# Side-chain changes in a nanobody designed against CspA

The starting design is a nanobody of 124 residues that has no reliably predicted position on its target, the cold shock protein CspA from Rhizobium meliloti. Every structure and every effect on binding described here is computed rather than measured.

Target sequence: MNSGTVKWFNSTKGFGFIQPDDGATDVFVHASAVERAGMRSLVEGQKVTYDIVRDTKSGKSSADNLRAA

Starting nanobody: QVQLVESGGGLVQAGGSLRLSCAASGFTVSTADMGWYRQAPGKQRELVAAIIILDYTYYGDSVKGRFTISRGNAKNTVYLQMNSLSVEDTAVYYCARYKDTKAILLENYKNIYWGQGTQVTVSS

This is the structural model for those sequences.
């Protein structure tokens, strides 16, 4: 389980980034993960917990299983 | 010094295909957020395609399904494959590097490095 702060999120373009609390590289988050979490959107400065998962269709890693921290 | 040099433009018949190349210097394409824009005479410059971190892509509605952006990391180059071209695709095509990922979201293009452009002309 990872924790971090939303760096920014754009619902029109469908993606954003989370800054991990441990100082690791920013983590990409797609709008589909936000929808799966039942969230309306993400906002800059929002605290979240998440898993880093690989998207099997693209082979890319991204945040999923988002929860409000 | 960031430099972007587009090539591959020219005259092509409607229904045809063309691949544009953008040779980059001064930075590494594999880790950069890159895009292709176009500007037809009398129109505003518009986003055609972008490729960002982890190779996620975005396409404008008018080109979705016909155009593909990709990276050629060994050659430090970004490509735009354009299929099923029509006369409405006629424009100057510009390679773009975003100074940061937020520049993709901005409607003013001050935070973008631009190439010189390559002309694509689609004849009927």
């Amino acid at each position: 389980m990872n924790s971090g702060t939303v760096k920014w999120f754009n619902s029109t373009k469908g993606f954003g980034f989370i800054q991990p609390d441990d100082g690791a590289t920013d983590v990409f988050v797609h709008a589909s993960a936000v929808e799966r979490a039942g969230m309306r959107s993400l906002v800059e400065g929002q605290k979240v917990t998440y898993d880093i998962v690989r998207d099997t269709k693209s082979g890319k890693s991204s945040a999923d299983n988002l929860r409000a921290a | 010094q960031v430099q972007l040099v587009e090539s591959g433009g020219g005259l092509v018949q409607a229904g045809g295909s063309l691949r544009l190349s953008c040779a980059a210097s001064g930075f590494t394409v594999s880790t950069a957020d890159m895009g292709w824009y176009r500007q037809a005479p009398g129109k505003q410059r518009e986003l055609v395609a972008a490729i960002i971190i982890l190779d996620y892509t975005y396409y404008g509605d008018s080109v979705k399904g016909r155009f593909t952006i990709s990276r050629g990391n060994a050659k430090n180059t970004v490509y735009l494959q354009m299929n099923s071209l029509s006369v409405e695709d006629t424009a100057v095509y510009y390679c773009a590097r975003y100074k940061d990922t937020k520049a993709i979201l901005l409607e003013n293009y001050k935070n973008i490095y631009w190439g010189q452009g390559t002309q694509v002309t689609v004849s009927s």

Residues are numbered sequentially along each chain, without an antibody numbering scheme.

## I53L, K102Y and E107D

Per the model, I53L, K102Y and E107D together probably boost affinity over the starting design. The nanobody now adopts a defined pose. In its CDR2 loop, Leu53 rests against target Phe28 and Lys60. In CDR3, Tyr102 lies against target Trp8 and Phe17 and hydrogen-bonds to Asp26, while Asp107 forms a salt bridge with target Lys13. Tyrosine plausibly suits a site where aromatic rings adjoin a carboxylate, but no single change can take the credit. All three are carried forward.

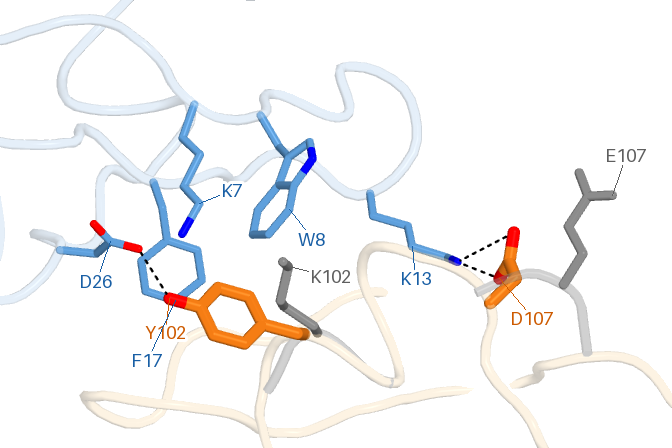
K102Y and E107D near target Trp8, Lys13, Phe17 and Asp26, with the old binder laid onto the new pose, old side chains gray, new ones orange and target residues blue. Each close-up shows one of several predicted models, with close polar atoms joined by dashes; the description keeps to bonds found in a majority of the models.

## Y56L

Next to the best design so far, the Y56L candidate is predicted to bind worse. Binder Tyr56 touches target Phe28 and His30, whereas with leucine the nanobody cannot be placed reliably. A shorter, branched side chain may be a poor substitute for a flat ring here, and tyrosine stays.

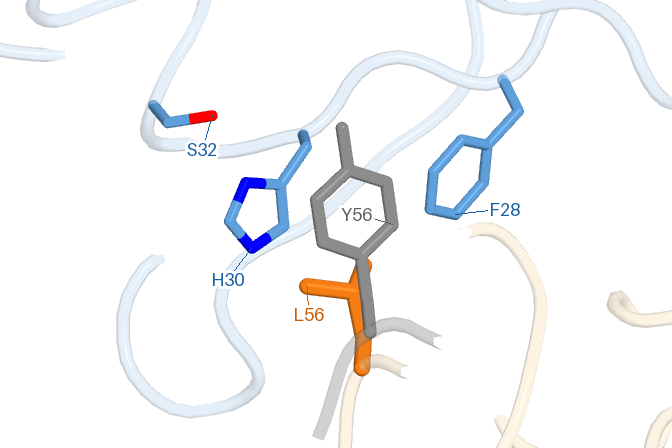
Y56L beside target Phe28, His30 and Ser32.

## L105W

Taken alone, L105W may well loosen predicted binding. Binder Leu105 nestles among target Trp8, Asn10, Phe15, Gly16 and Phe17, and with tryptophan the pose becomes uncertain. The indole is probably too bulky for this spot, so leucine is retained.

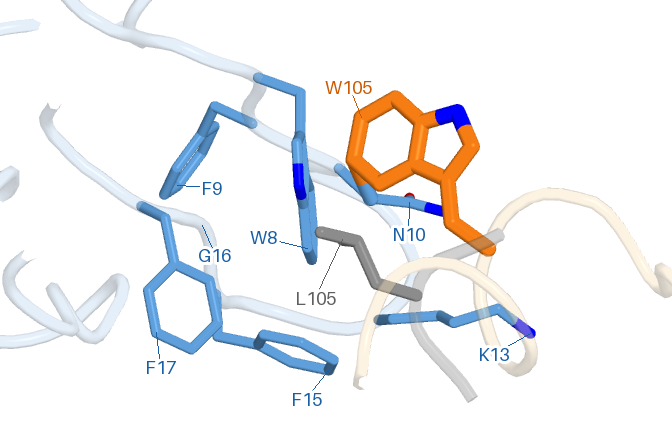
L105W among target Trp8, Asn10, Phe15, Gly16 and Phe17.

## I52L, Y56K and Y102S

After I52L, Y56K and Y102S, the modelled interface is plausibly less stable. Beforehand, binder Ile52 meets target Phe15 and Phe28, and both tyrosines lean on target rings. Afterwards, no dependable pose emerges. Lost aromatic packing is a likely cause, although the effects cannot be separated, and none of the changes is kept.

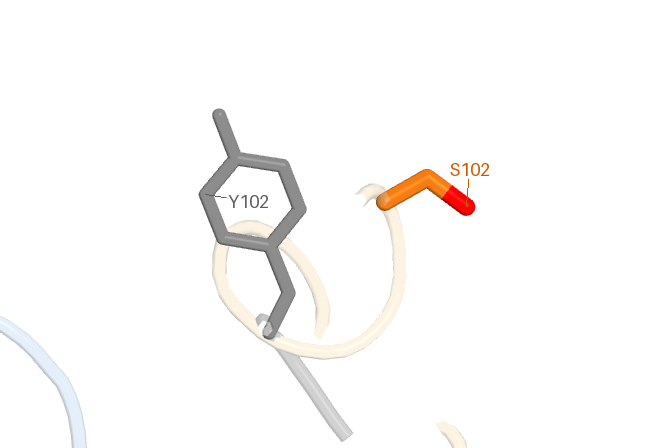
Y102S with the old binder laid onto the new pose and no target residue near enough to draw.

## T101W

Once T101W is in the sequence, affinity is expected to be lower. Binder Thr101 sits against target Phe15 and Phe17, while the tryptophan candidate has no settled placement. Aromatic neighbours might seem to invite another ring, but there may be too little room for one this large. The change is dropped.

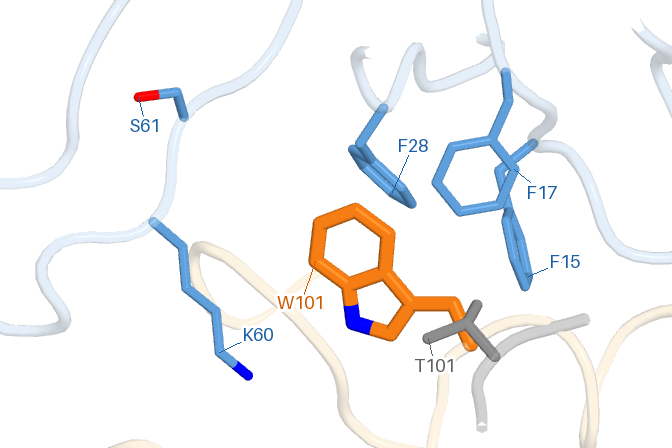
T101W near target Phe15, Phe17, Phe28 and Lys60.

## I104L

With I104L applied, predicted binding is greatly enhanced. Like isoleucine, binder Leu104 makes a backbone hydrogen bond to target Lys13 and touches Phe15, but it also packs against Lys13. Moving the branch point away from the backbone may let it fit along the hydrocarbon part of the lysine. This candidate becomes the best design so far.

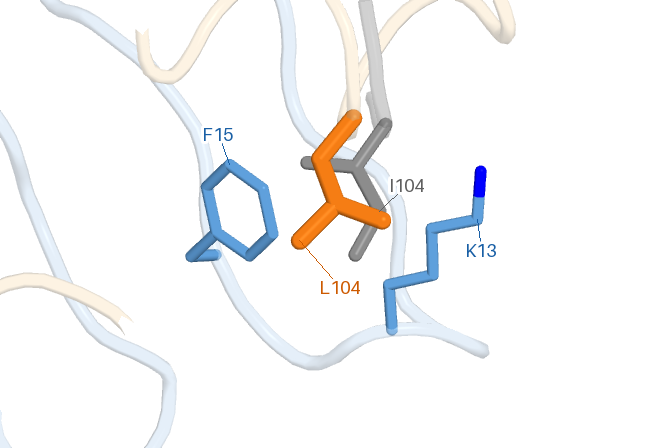
I104L beside target Lys13 and Phe15.

## T101L

According to the model, T101L probably raises affinity by a wide margin. Binder Leu101 contacts target Phe15, Phe17 and Phe28, just as threonine does in the best design so far, so new partners do not explain the gain. Leucine presumably offers these rings more nonpolar surface than threonine, without the bulk of tryptophan. It is carried forward.

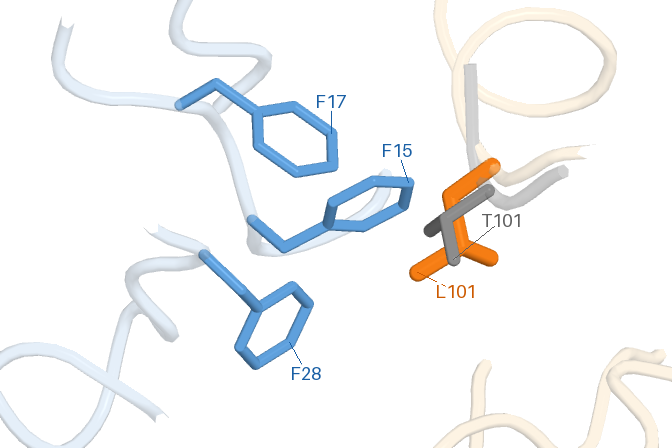
T101L against target Phe15, Phe17 and Phe28.

## I52R

Compared with the best design so far, the I52R candidate is predicted to bind far worse. The packing of binder Ile52 against target Phe15 and Phe28 gives way to an uncertain pose. A long, charged side chain is probably costly to bury on this hydrophobic patch, and isoleucine remains.

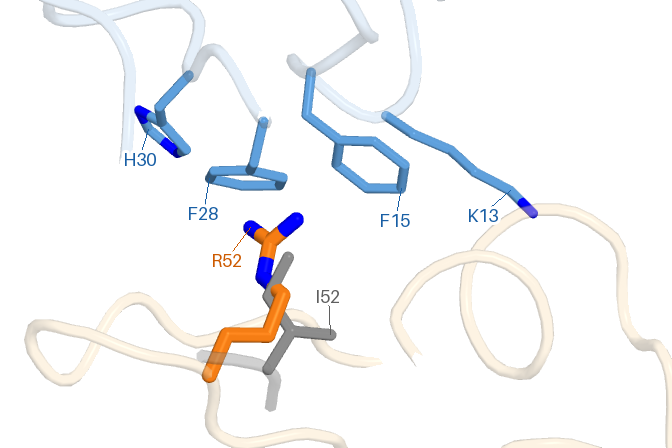
I52R near target Lys13, Phe15, Phe28 and His30.

## L101A, Y102R and L105F

Taken as a set, L101A, Y102R and L105F may well make computed binding much weaker. The original binder residues together cover target Trp8, Phe15, Phe17 and Phe28, and their replacements leave the nanobody without a clear position. Alanine may open a gap, arginine adds charge and phenylalanine may crowd its site, but their shares are unknown. The set is discarded.

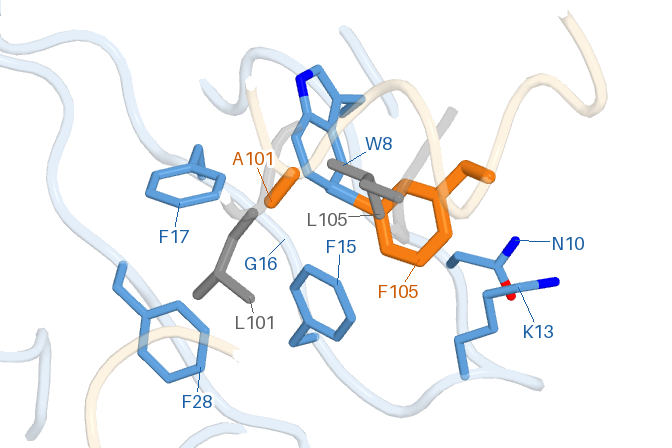
L105F and L101A near target Trp8, Phe15, Phe17 and Phe28.

## Y102E

The modelled interface after Y102E is plausibly less stable. Binder Glu102 still touches target Trp8 but loses the contact with Phe17 and the hydrogen bond to Asp26. Binder Leu105 also parts from target Phe17. Reduced packing and repulsion from the aspartate could both contribute, and tyrosine is kept.

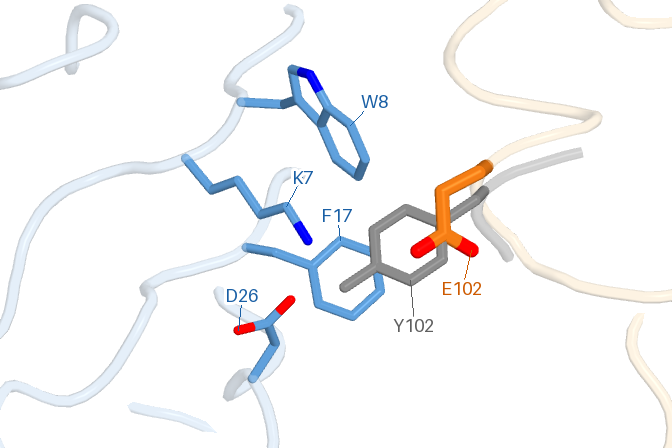
Y102E beside target Lys7, Trp8, Phe17 and Asp26.

## Y102R

Once Y102R is introduced on its own, predicted affinity is far lower. Binder Arg102 keeps contact with target Trp8 and Phe17 and replaces the hydrogen bond to Asp26 with a salt bridge, while binder Tyr56 loses target Phe28. These contacts hardly explain so large a fall. The ion pair may fail to repay the cost of shielding a charge from water. Tyrosine again stays.

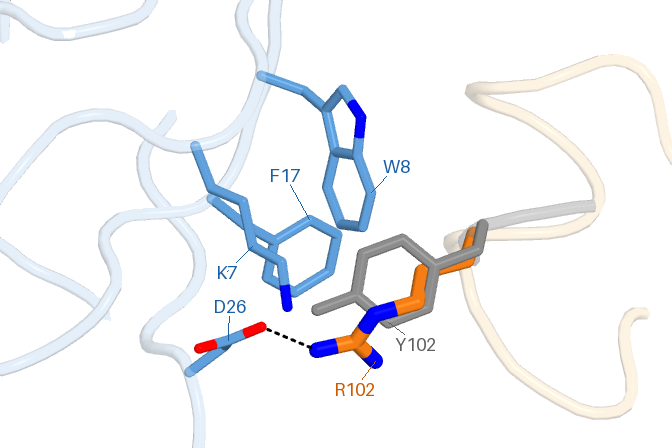
Y102R beside target Lys7, Trp8, Phe17 and Asp26.

## L104V, L105F and L106F

With L104V, L105F and L106F applied, modelled binding is presumably much reduced. The binder's run of leucines spans target Trp8, Asn10, Lys13, Phe15 and Phe17, with Leu106 against Trp8. The altered loop yields no trustworthy pose and is not adopted. All the replacements are hydrophobic, which suggests that shape matters in this stretch.

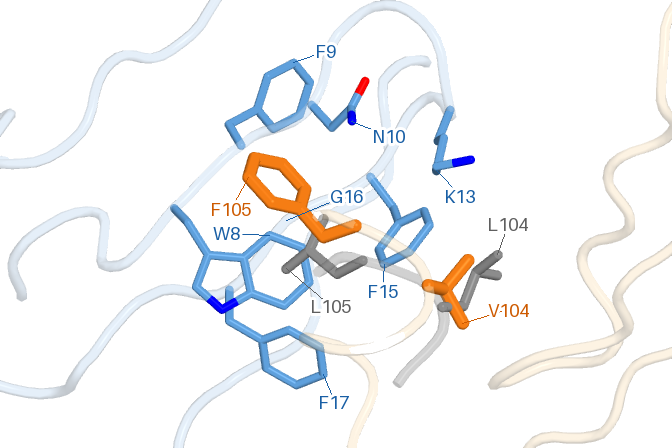
L105F and L104V near target Trp8, Asn10, Lys13, Phe15 and Phe17.

## Y102K, L105I and D107E

Per the model, Y102K, L105I and D107E probably lower affinity sharply. Binder Lys102 retains only target Trp8, Ile105 exchanges target Phe15 and Phe17 for Lys13, and Glu107 has no lasting partner in place of the salt bridge. Binder Leu101 also loses target Phe28, Leu104 its hydrogen bond to target Lys13, and Tyr58 its packing against target Thr12.

Elsewhere, binder Thr31 reaches target Lys60, and Tyr56 and Tyr58 gain hydrogen bonds to target His30 and the Lys13 backbone, respectively. These gains apparently cannot offset the losses, and the candidate is set aside.

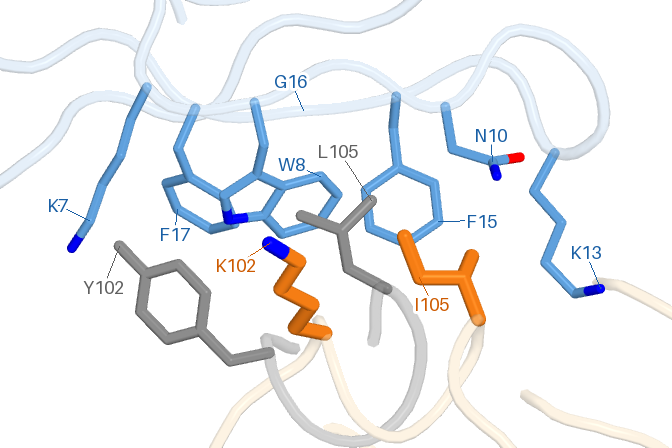
L105I and Y102K near target Trp8, Asn10, Lys13, Phe15 and Phe17.

## L53S, K99R and D107E

Next to the best design so far, the candidate with L53S, K99R and D107E is expected to bind far worse. Binder Ser53 keeps target Phe28 but loses Lys60, and position 99 makes no persistent contact with either side chain. Glu107 here preserves the salt bridge to target Lys13. Binder Leu47 gains contact with that lysine, while Leu101 loses target Phe15. Poorer hydrophobic packing may be responsible, although no change is isolated. None is kept.

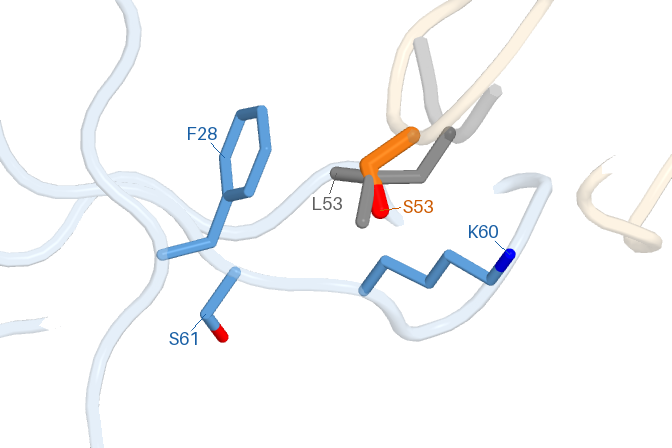
L53S beside target Phe28, Lys60 and Ser61.

## The resulting design

The best design overall carries I53L, T101L, K102Y, I104L and E107D. It is predicted to bind far better than the starting nanobody, with a confidently modelled interface.

Final sequence: QVQLVESGGGLVQAGGSLRLSCAASGFTVSTADMGWYRQAPGKQRELVAAIILLDYTYYGDSVKGRFTISRGNAKNTVYLQMNSLSVEDTAVYYCARYKDLYALLLDNYKNIYWGQGTQVTVSS

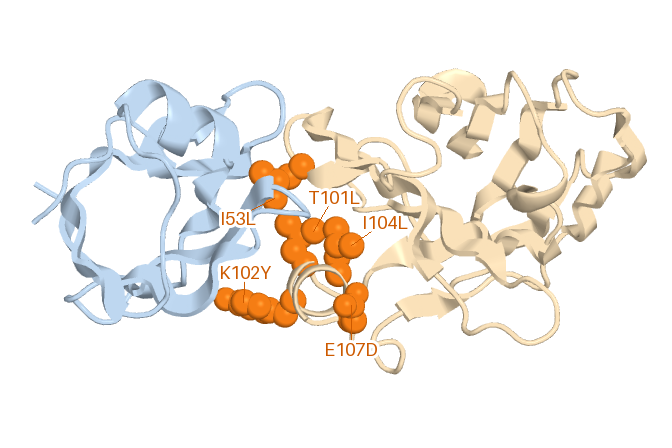
The whole final complex, with the target pale blue, the binder pale orange and side chains that differ from the start as orange spheres.

## What CspA wants from a binder

The predictions favor covering the target's aromatic face (Trp8, Phe15, Phe17 and Phe28) with medium-sized aliphatic side chains. In CDR3, leucines at 101 and 104 give the clearest individual gains, and Leu105 and Leu106 extend the packing to target Trp8. CDR2 contributes Ile52 and Leu53 against target Phe28.

Tyrosine is favored where rings adjoin polar groups, at binder position 56 beside target His30 and at 102 beside target Asp26. Binder Asp107 pairs with target Lys13, although its advantage over glutamate is never tested alone. Binder Leu54 against target Asp55, and Tyr58 against target Thr12 and Lys13, complete the interface but are never varied.

The predictions disfavor tryptophan at binder positions 101 and 105, leucine at 56, arginine at 52, and a charge of either sign at 102, even one that forms a salt bridge.